Exploring a minibinder for a DUF1735 domain-containing protein

The surface this binder covers on its target, a DUF1735 domain-containing protein, is a patchwork of loops, strands and a little helix, with aromatic rings lying among acidic side chains. The 82-residue minibinder lays its first helix across it, and a later loop reaches the neighboring surface. All structures and binding effects described here are computed predictions, not measurements.

Target sequence: MKKIVPLIIMAFMLSNCSENDGGIDCALFDPGFPSLYVRLIDQNGDNLIGNGTIDPNEIILLKGLGYRYNPPNEFAVQDSDIRKFDNTIKLYIPNESTFQYIIKLNETDVVTLDISAQRKNIPCDLFYYIPTGILQNNKELQIEEVFTLEFIAEITI

Starting binder sequence: SDQLRLAARSYIKKIKNSKDPKERKKYIKELQQLLKDSLGPELFDVDVDDPKLSDKELLRIFRERARKKVGNIFYDYDFLNQ

The predicted pose of the binder on its target:
């Protein structure tokens, strides 16, 4: 068959690649993905990294996909909500509906987090997992979506 | 990069929640300054007071130009792509 067959196959792939997926051009689709941060706090709500009780350079991930320390935001943004992310730990979200993090904070403190997430299908045959629950010692913690796809939870140590 | 993303998304939230066009334009100008300071002034030297450009068009321009430098830091599918 001449050039018509390759063109028909390309058209099927483009249509199958979600030209009908809410009118989005999948060749140009560049979605944002969820991020989960944890604030380590004491009983008074004070940030334990921020007050120097926990040294972020001494944190060891014993179990989990990965993490990154998020220092105080250096940009001149005068919004109280962004300060919630200062001195937090970003936990990478695996493609799993349930997963566990075990984090050694220092010589004596180890935190175990049992995290649930829900798969969300988005356009162009993509998906991500939205965190829906965190248990610390069987106690359910609140998860806040502070900005679109920017999630935070407070962990009392 | 996480810090720039958080800062930019903070401004997107403020812009989405602003009902006053003057307040919304103020946040757009502050976002423009953030991008100039962090990614370079030449890419973001856009006239935010140009009457031919809507607020959403300005944000799409900022998103596209920032994406070329640092990837997608503005994505809010429901707000910017409707």
């Amino acid at each position: 068959m001449k050039k018509i067959v390759p063109l028909i196959i390309m058209a099927f792939m483009l249509s199958n690649c979600s030209e009908n997926d809410g009118g989005i051009d999948c060749a140009l689709f560049d979605p944002g993905f969820p991020s989960l941060y944890v604030r380590l706090i004491d009983q008074n709500g004070d940030n334990l990294i921020g007050n120097g009780t926990i040294d972020p350079n001494e944190i060891i991930l014993l179990k989990g996909l990965g993490y990154r320390y998020n220092p105080p935001n250096e940009f001149a943004v005068q919004d109280s909500d962004i300060r919630k992310f200062d001195n937090t730990i970003k936990l990478y979200i695996p493609n799993e509906s349930t997963f566990q993090y075990i984090i050694k904070l220092n010589e004596t403190d180890v935190v175990t987090l049992d995290i649930s997430a829900q798969r969300k299908n988005i356009p162009c045959d993509l998906f991500y997992y939205i965190p829906t629950g965190i248990l610390q010692n069987n106690k359910e913690l609140q998860i806040e979506e502070v900005f679109t796809l920017e999630f935070i939870a407070e962990i009392t140590i | 990069s996480d810090q720039l993303r958080l800062a930019a998304r903070s401004y997107i939230k403020k812009i989405k929640n602003s009902k006053d066009p003057k307040e919304r334009k103020k946040y757009i100008k502050e976002l423009q300054q953030l991008l100039k300071d962090s990614l370079g002034p030449e890419l973001f030297d856009v006239d935010v007071d140009d009457p031919k450009l809507s607020d959403k068009e300005l944000l799409r321009i900022f998103r596209e130009r920032a994406r070329k430098k640092v990837g997608n830091i503005f994505y809010d599918y429901d707000f910017l792509n409707q």

Each variant is built from and compared with the working design, the best so far, beginning with the starting binder.

What happens with L6W and Y75E?

Result: The variant ranks far worse. Binder Leu6, in the first helix, rests against target Ile82, Phe85 and Glu150, while binder Tyr75, in the later loop, meets target Pro31 and Gly32. Extra bulk or charge may fit poorly, but the variant has no reliable placement to inspect.

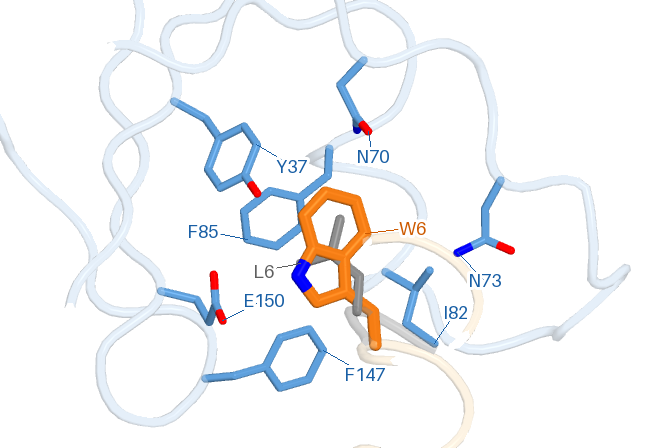
L6W near target Ile82, Phe85 and Glu150, with the old side chain gray, the new one orange and target residues blue. The close-ups each come from a single predicted structure, whose polar contacts are dashed; the text counts only contacts that most of the models share.

How do A7L and K16R fare?

Result: Binding is much less likely, by the model. In the first helix, binder Ala7 sits against target Phe75, whereas binder Lys16 only grazes target Thr148. Leucine may crowd the ring, though the new arrangement is uncertain.

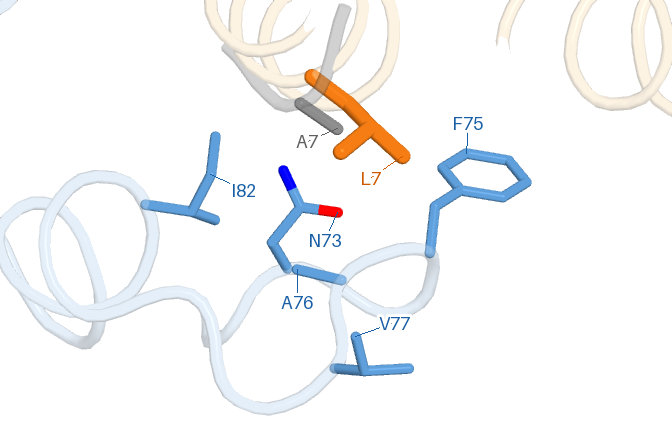
A7L beside target Phe75, Ala76 and Val77.

What if A7L comes with L4N?

Result: This pair is far inferior by the score. Binder Leu4 and Ala7 both touch target Phe75, and the variant cannot be placed confidently. A7L is again suspect, but polar asparagine could also be a poor partner for the ring.

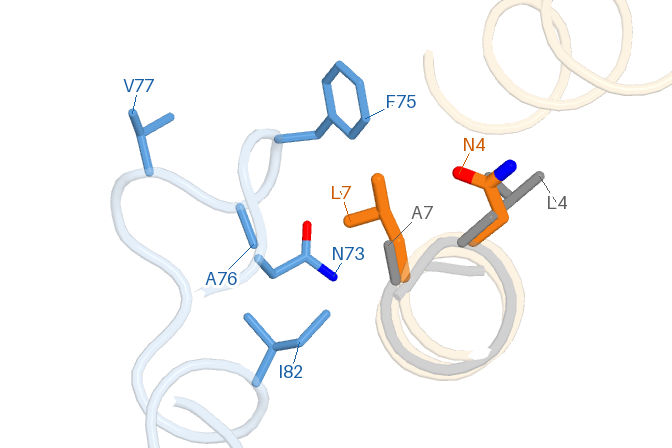
A7L and L4N around target Asn73 and Phe75.

What about D2L and Q3Y, at the start of the first helix?

Result: The variant ranks worse. Binder Asp2 forms a salt bridge with target Lys90, and binder Gln3 hydrogen-bonds to the backbone of target Pro71, Pro72 and Glu74. The new contacts are unresolved, but losing the charge and the amide plausibly costs those interactions.

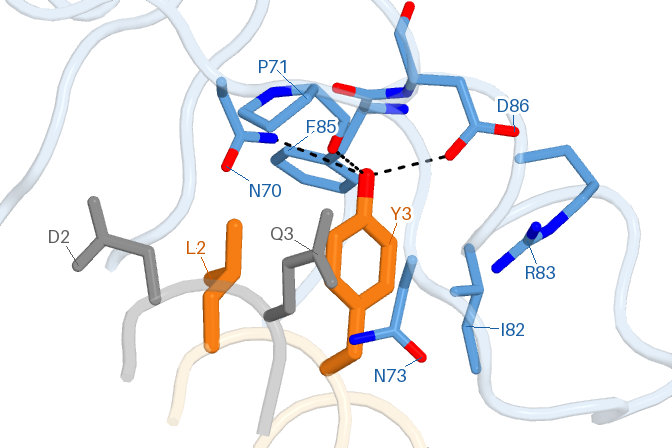
Q3Y and D2L with target Asn70, Pro71 and Asn73.

How do D2K, L6I and Y75V do together?

Result: They rank far worse, leaving no trustworthy pose. Lysine would put a like charge near target Lys90, while the other substitutions reshape side chains that pack against the target. Any of them could be responsible.

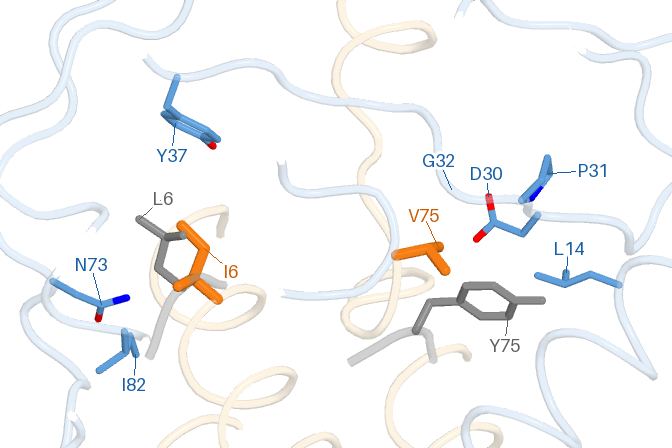
L6I and Y75V with target Pro31, Gly32 and Ile82.

What do S10M and D76E do?

Result: The variant ranks better and becomes the working design. Binder Ser10 hydrogen-bonds to target Asp79 and touches Phe147. Methionine trades that bond for packing across target Asp79, Ile82 and Phe147, suggesting that a longer nonpolar side chain suits this spot. In the binder's loop, Glu76 keeps the hydrogen bond to target Thr148. Neither substitution can be credited alone.

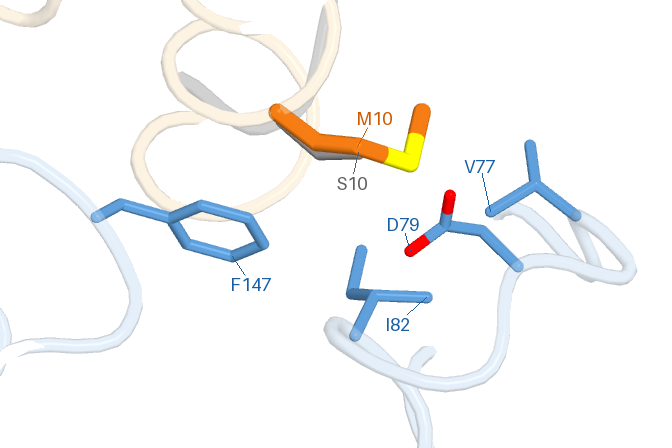
S10M among target Asp79, Ile82 and Phe147.

What follows from D2Q and L4K?

Result: The model makes this variant much less likely to bind. Binder Asp2 engages target Tyr37 and Lys90, and binder Leu4 touches target Phe75. Removing a salt bridge and changing the ring's greasy neighbor could both hurt, though no dependable pose emerges.

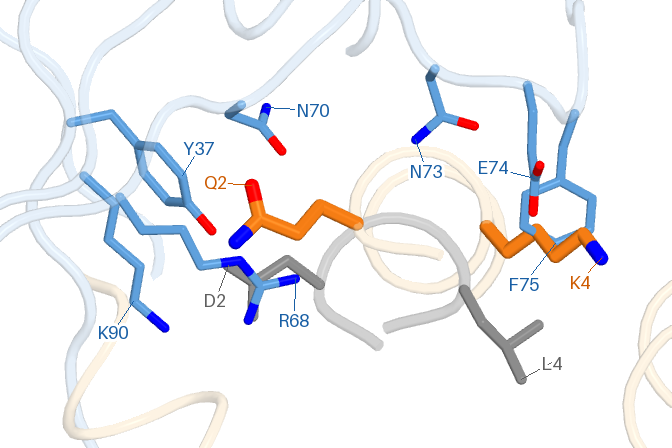
D2Q and L4K, laid onto the earlier design's pose, near target Tyr37, Phe75 and Lys90.

And D2Q with Q3S and Y77V?

Result: The combination is inferior by the score, and the binder shifts. Its Gln2 keeps the hydrogen bond to target Tyr37 but loses the salt bridge. Its shorter Ser3 bonds to target Glu74 but gives up glutamine's bonds to the loop backbone. In the binder's fourth helix, Val77 loses tyrosine's packing against target Ile24, Phe29 and Pro123.

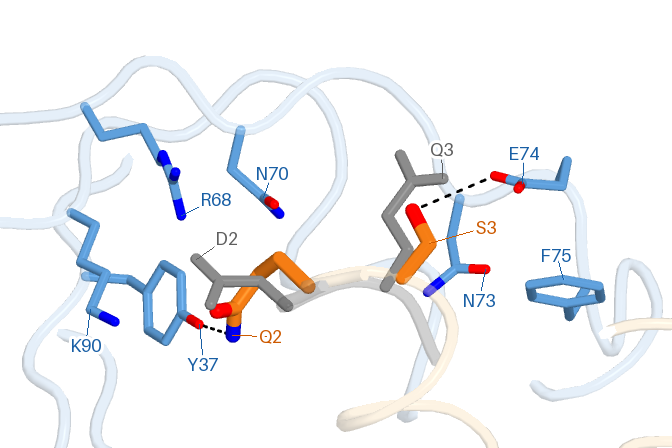
Q3S and D2Q near target Tyr37, Glu74 and Lys90.

How do K13R and Y77L compare?

Result: They rank worse. Binder Arg13 preserves lysine's salt bridge to target Asp81 and its contacts with target Val146 and Phe147. Binder Leu77 finds no lasting partner, and binder Arg9 stops packing against target Glu150. Lost packing may explain the drop, but K13R is not cleared.

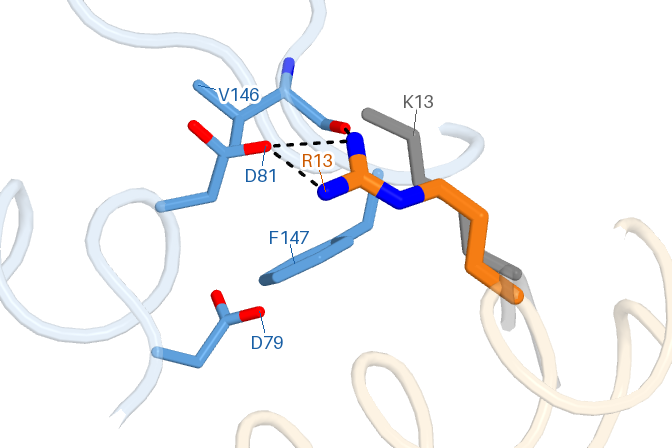
K13R beside target Asp81, Val146 and Phe147.

What comes of Q3H, R9N and M10I?

Result: The variant is superior by the score, and all three are carried forward. Binder His3 hydrogen-bonds to target Asn70, Glu74 and the Pro71 backbone while packing along that loop, which may suit a compact polar ring. Binder Ile10 adds target Val77 to methionine's contacts. The gain comes although binder Asn9 loses arginine's contacts, including a salt bridge to target Glu150, and binder Tyr77 loses its packing.

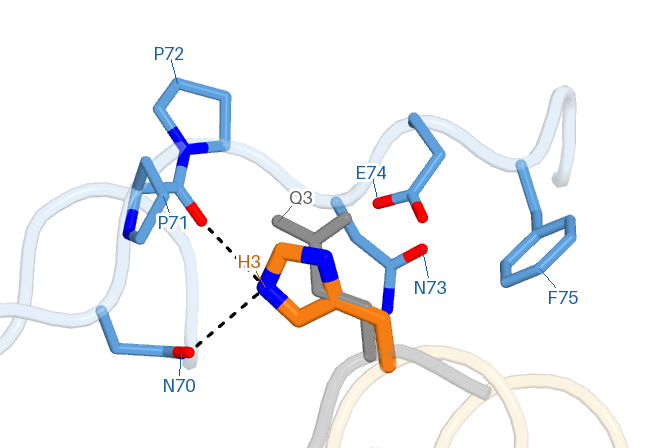
Q3H against target Asn70, Pro71 and Glu74.

What about D2Y, L6V and N9L?

Result: This set ranks far worse, and its placement is uncertain. Tyrosine cannot replace binder Asp2's salt bridges to target Arg68 and Lys90, and valine may fall short of binder Leu6's hydrophobic partners. Binder Asn9 has no stable contact to lose.

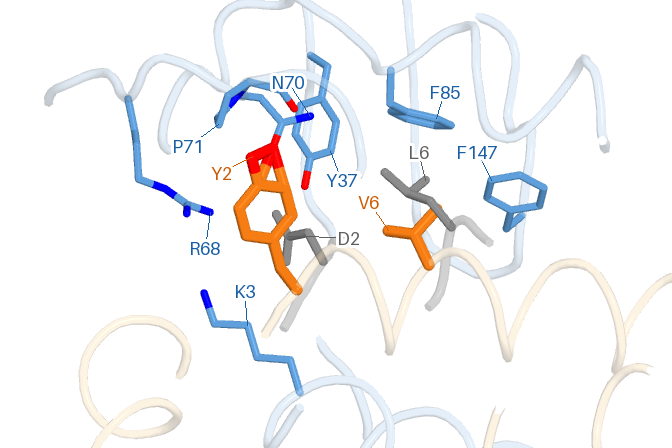
L6V and D2Y with target Tyr37, Arg68 and Phe85.

What happens when I10M and E76D restore earlier residues?

Result: Binding is more likely, by the model, and this becomes the working design. Binder Met10 touches target Asp79 and Phe147 but drops Val77 and Ile82, and binder Asp76 only brushes target Thr148, where glutamate made hydrogen bonds. These local losses do not explain the gain. Elsewhere, binder Asn9 now touches target Phe147 and hydrogen-bonds to Glu150, which may contribute.

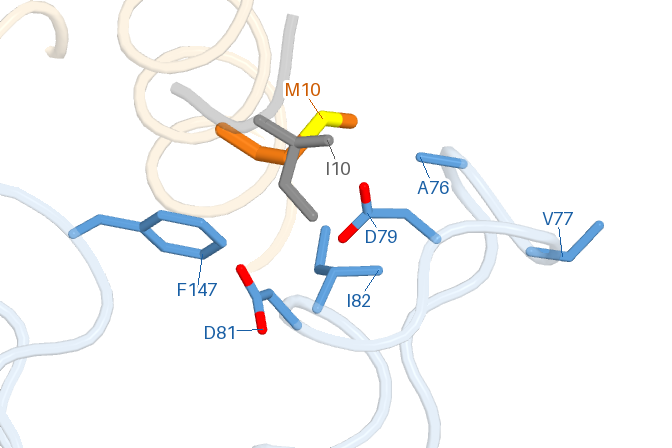
I10M near target Val77, Asp79 and Phe147.

How do H3F and Y77W fare?

Result: The pair ranks worse. Binder Phe3 packs toward target Val77 and Ile82 but loses histidine's hydrogen bonds. Binder Trp77 extends its contact from target Phe29 to Ile24 and Asp30 as well. The added packing apparently fails to repay the losses, which include binder Ala7's contact with target Phe75.

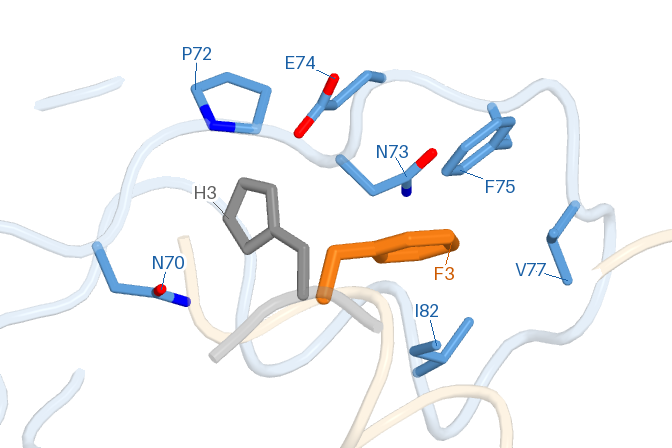
H3F among target Asn73, Phe75, Val77 and Ile82.

What do D2F and Y75F change?

Result: The variant is far inferior by the score. Binder Phe2 leans on target Arg68 and Asn70, without aspartate's salt bridges or its bond to target Tyr37. Binder Phe75 keeps target Gly32 and Leu149 but loses Thr148, and binder Asn9 loses its contacts too. The missing charge is a plausible cause, though not an isolated one.

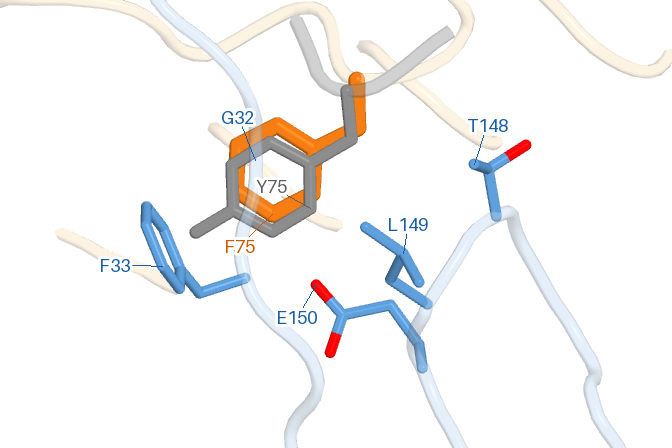
Y75F beside target Gly32, Thr148 and Leu149.

What if M10S is paired with K13R?

Result: By the model, binding is less likely. Binder Ser10 regains its hydrogen bond to target Asp79. Binder Arg13 adds a salt bridge to that same residue while binder Lys14 loses one, so the charge pairing may merely be exchanged as methionine's packing there disappears.

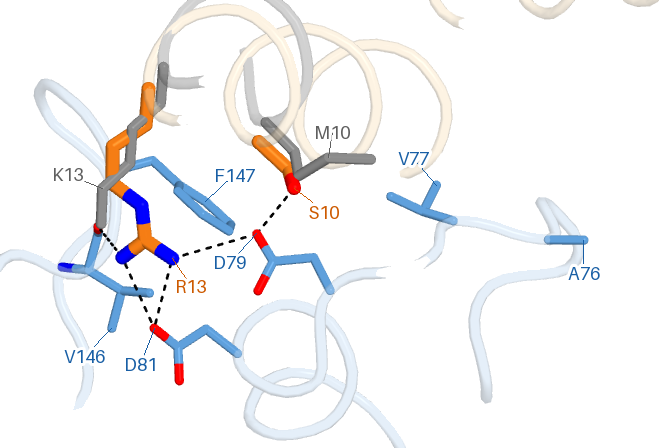
K13R and M10S near target Asp79, Asp81 and Phe147.

How about H3N, A7D and K13Q?

Result: The variant ranks far worse and adopts a different pose. Binder Asn3 leaves histidine's loop site and just grazes target Asp30. Binder Asp7 and Gln13 hold no steady contacts, forfeiting the packing against target Phe75 and the salt bridge to target Asp81. With the whole binder displaced, blame is hard to assign.

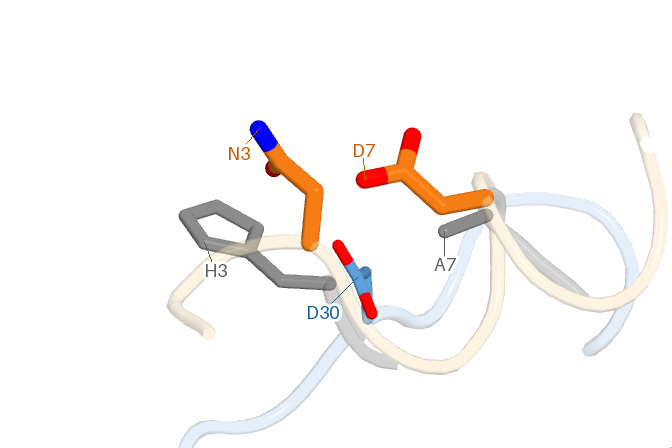
H3N and A7D near target Asp30, with the old binder laid onto the new pose.

Where do H3I and L6F land?

Result: They are far inferior by the score. Binder Ile3 touches target Asn73 and Ala76 without histidine's hydrogen bonds. Binder Phe6 adds target Tyr37, Ile82 and Phe147 to leucine's contacts, yet binder Asp2 loses its salt bridge to target Lys90. Broader packing seems a poor trade for these polar links.

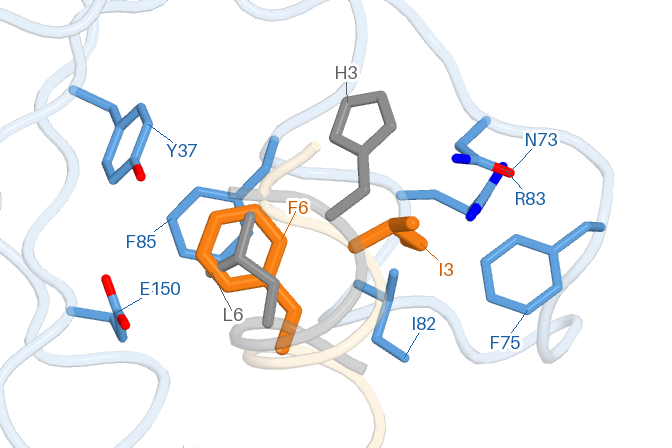
H3I and L6F with target Tyr37, Asn73 and Phe85.

What do H3Y and Y75I bring?

Result: The variant is much less likely to bind, by the model. Binder Tyr3 lies toward target Val77 and Ile82, as phenylalanine did, and loses the loop hydrogen bonds. Binder Ile75 retains contact with target Gly32, Thr148 and Leu149, which points tentatively to position 3.

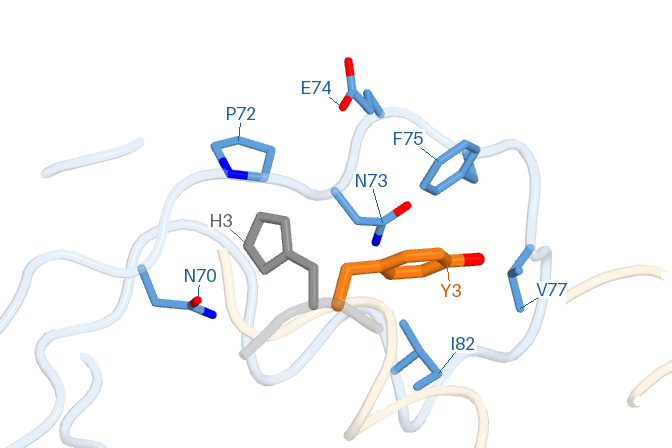
H3Y among target Asn73, Phe75, Val77 and Ile82.

The best design overall is the one produced by I10M and E76D. It ranks far better than the start and differs from it by Q3H, R9N and S10M, with a confidently predicted interface.

Final binder sequence: SDHLRLAANMYIKKIKNSKDPKERKKYIKELQQLLKDSLGPELFDVDVDDPKLSDKELLRIFRERARKKVGNIFYDYDFLNQ

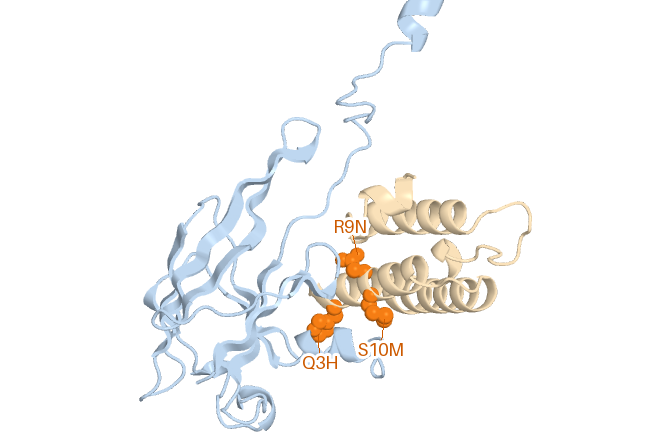
The whole final complex, with the target pale blue, the binder pale orange and side chains that differ from the start as orange spheres.

The predictions favor an interface carried by the binder's first helix. They favor aspartate at position 2, facing target Tyr37, Arg68 and Lys90, and histidine at 3, hydrogen-bonding around target Asn70 to Glu74. Leucine at 6 and a small alanine at 7 meet target Phe85 and Phe75 respectively. Asparagine at 9, methionine at 10 and lysine at 13 gather around target Phe147, while binder Lys13 and Lys14 pair with target Asp81 and Asp79. Binder Arg5 and Arg67, never varied, pair with target Glu150 and Asp30, and binder Tyr75 and Tyr77 add packing beyond the helix.

Because substitutions always came in groups, these preferences are inferences. Within that limit, the predictions argue against removing the acid at binder position 2, putting hydrophobic or larger aromatic residues at 3, making 4 polar, reshaping 6 or enlarging 7. On this surface, they favor adding packing while keeping the polar contacts at the start of the helix intact.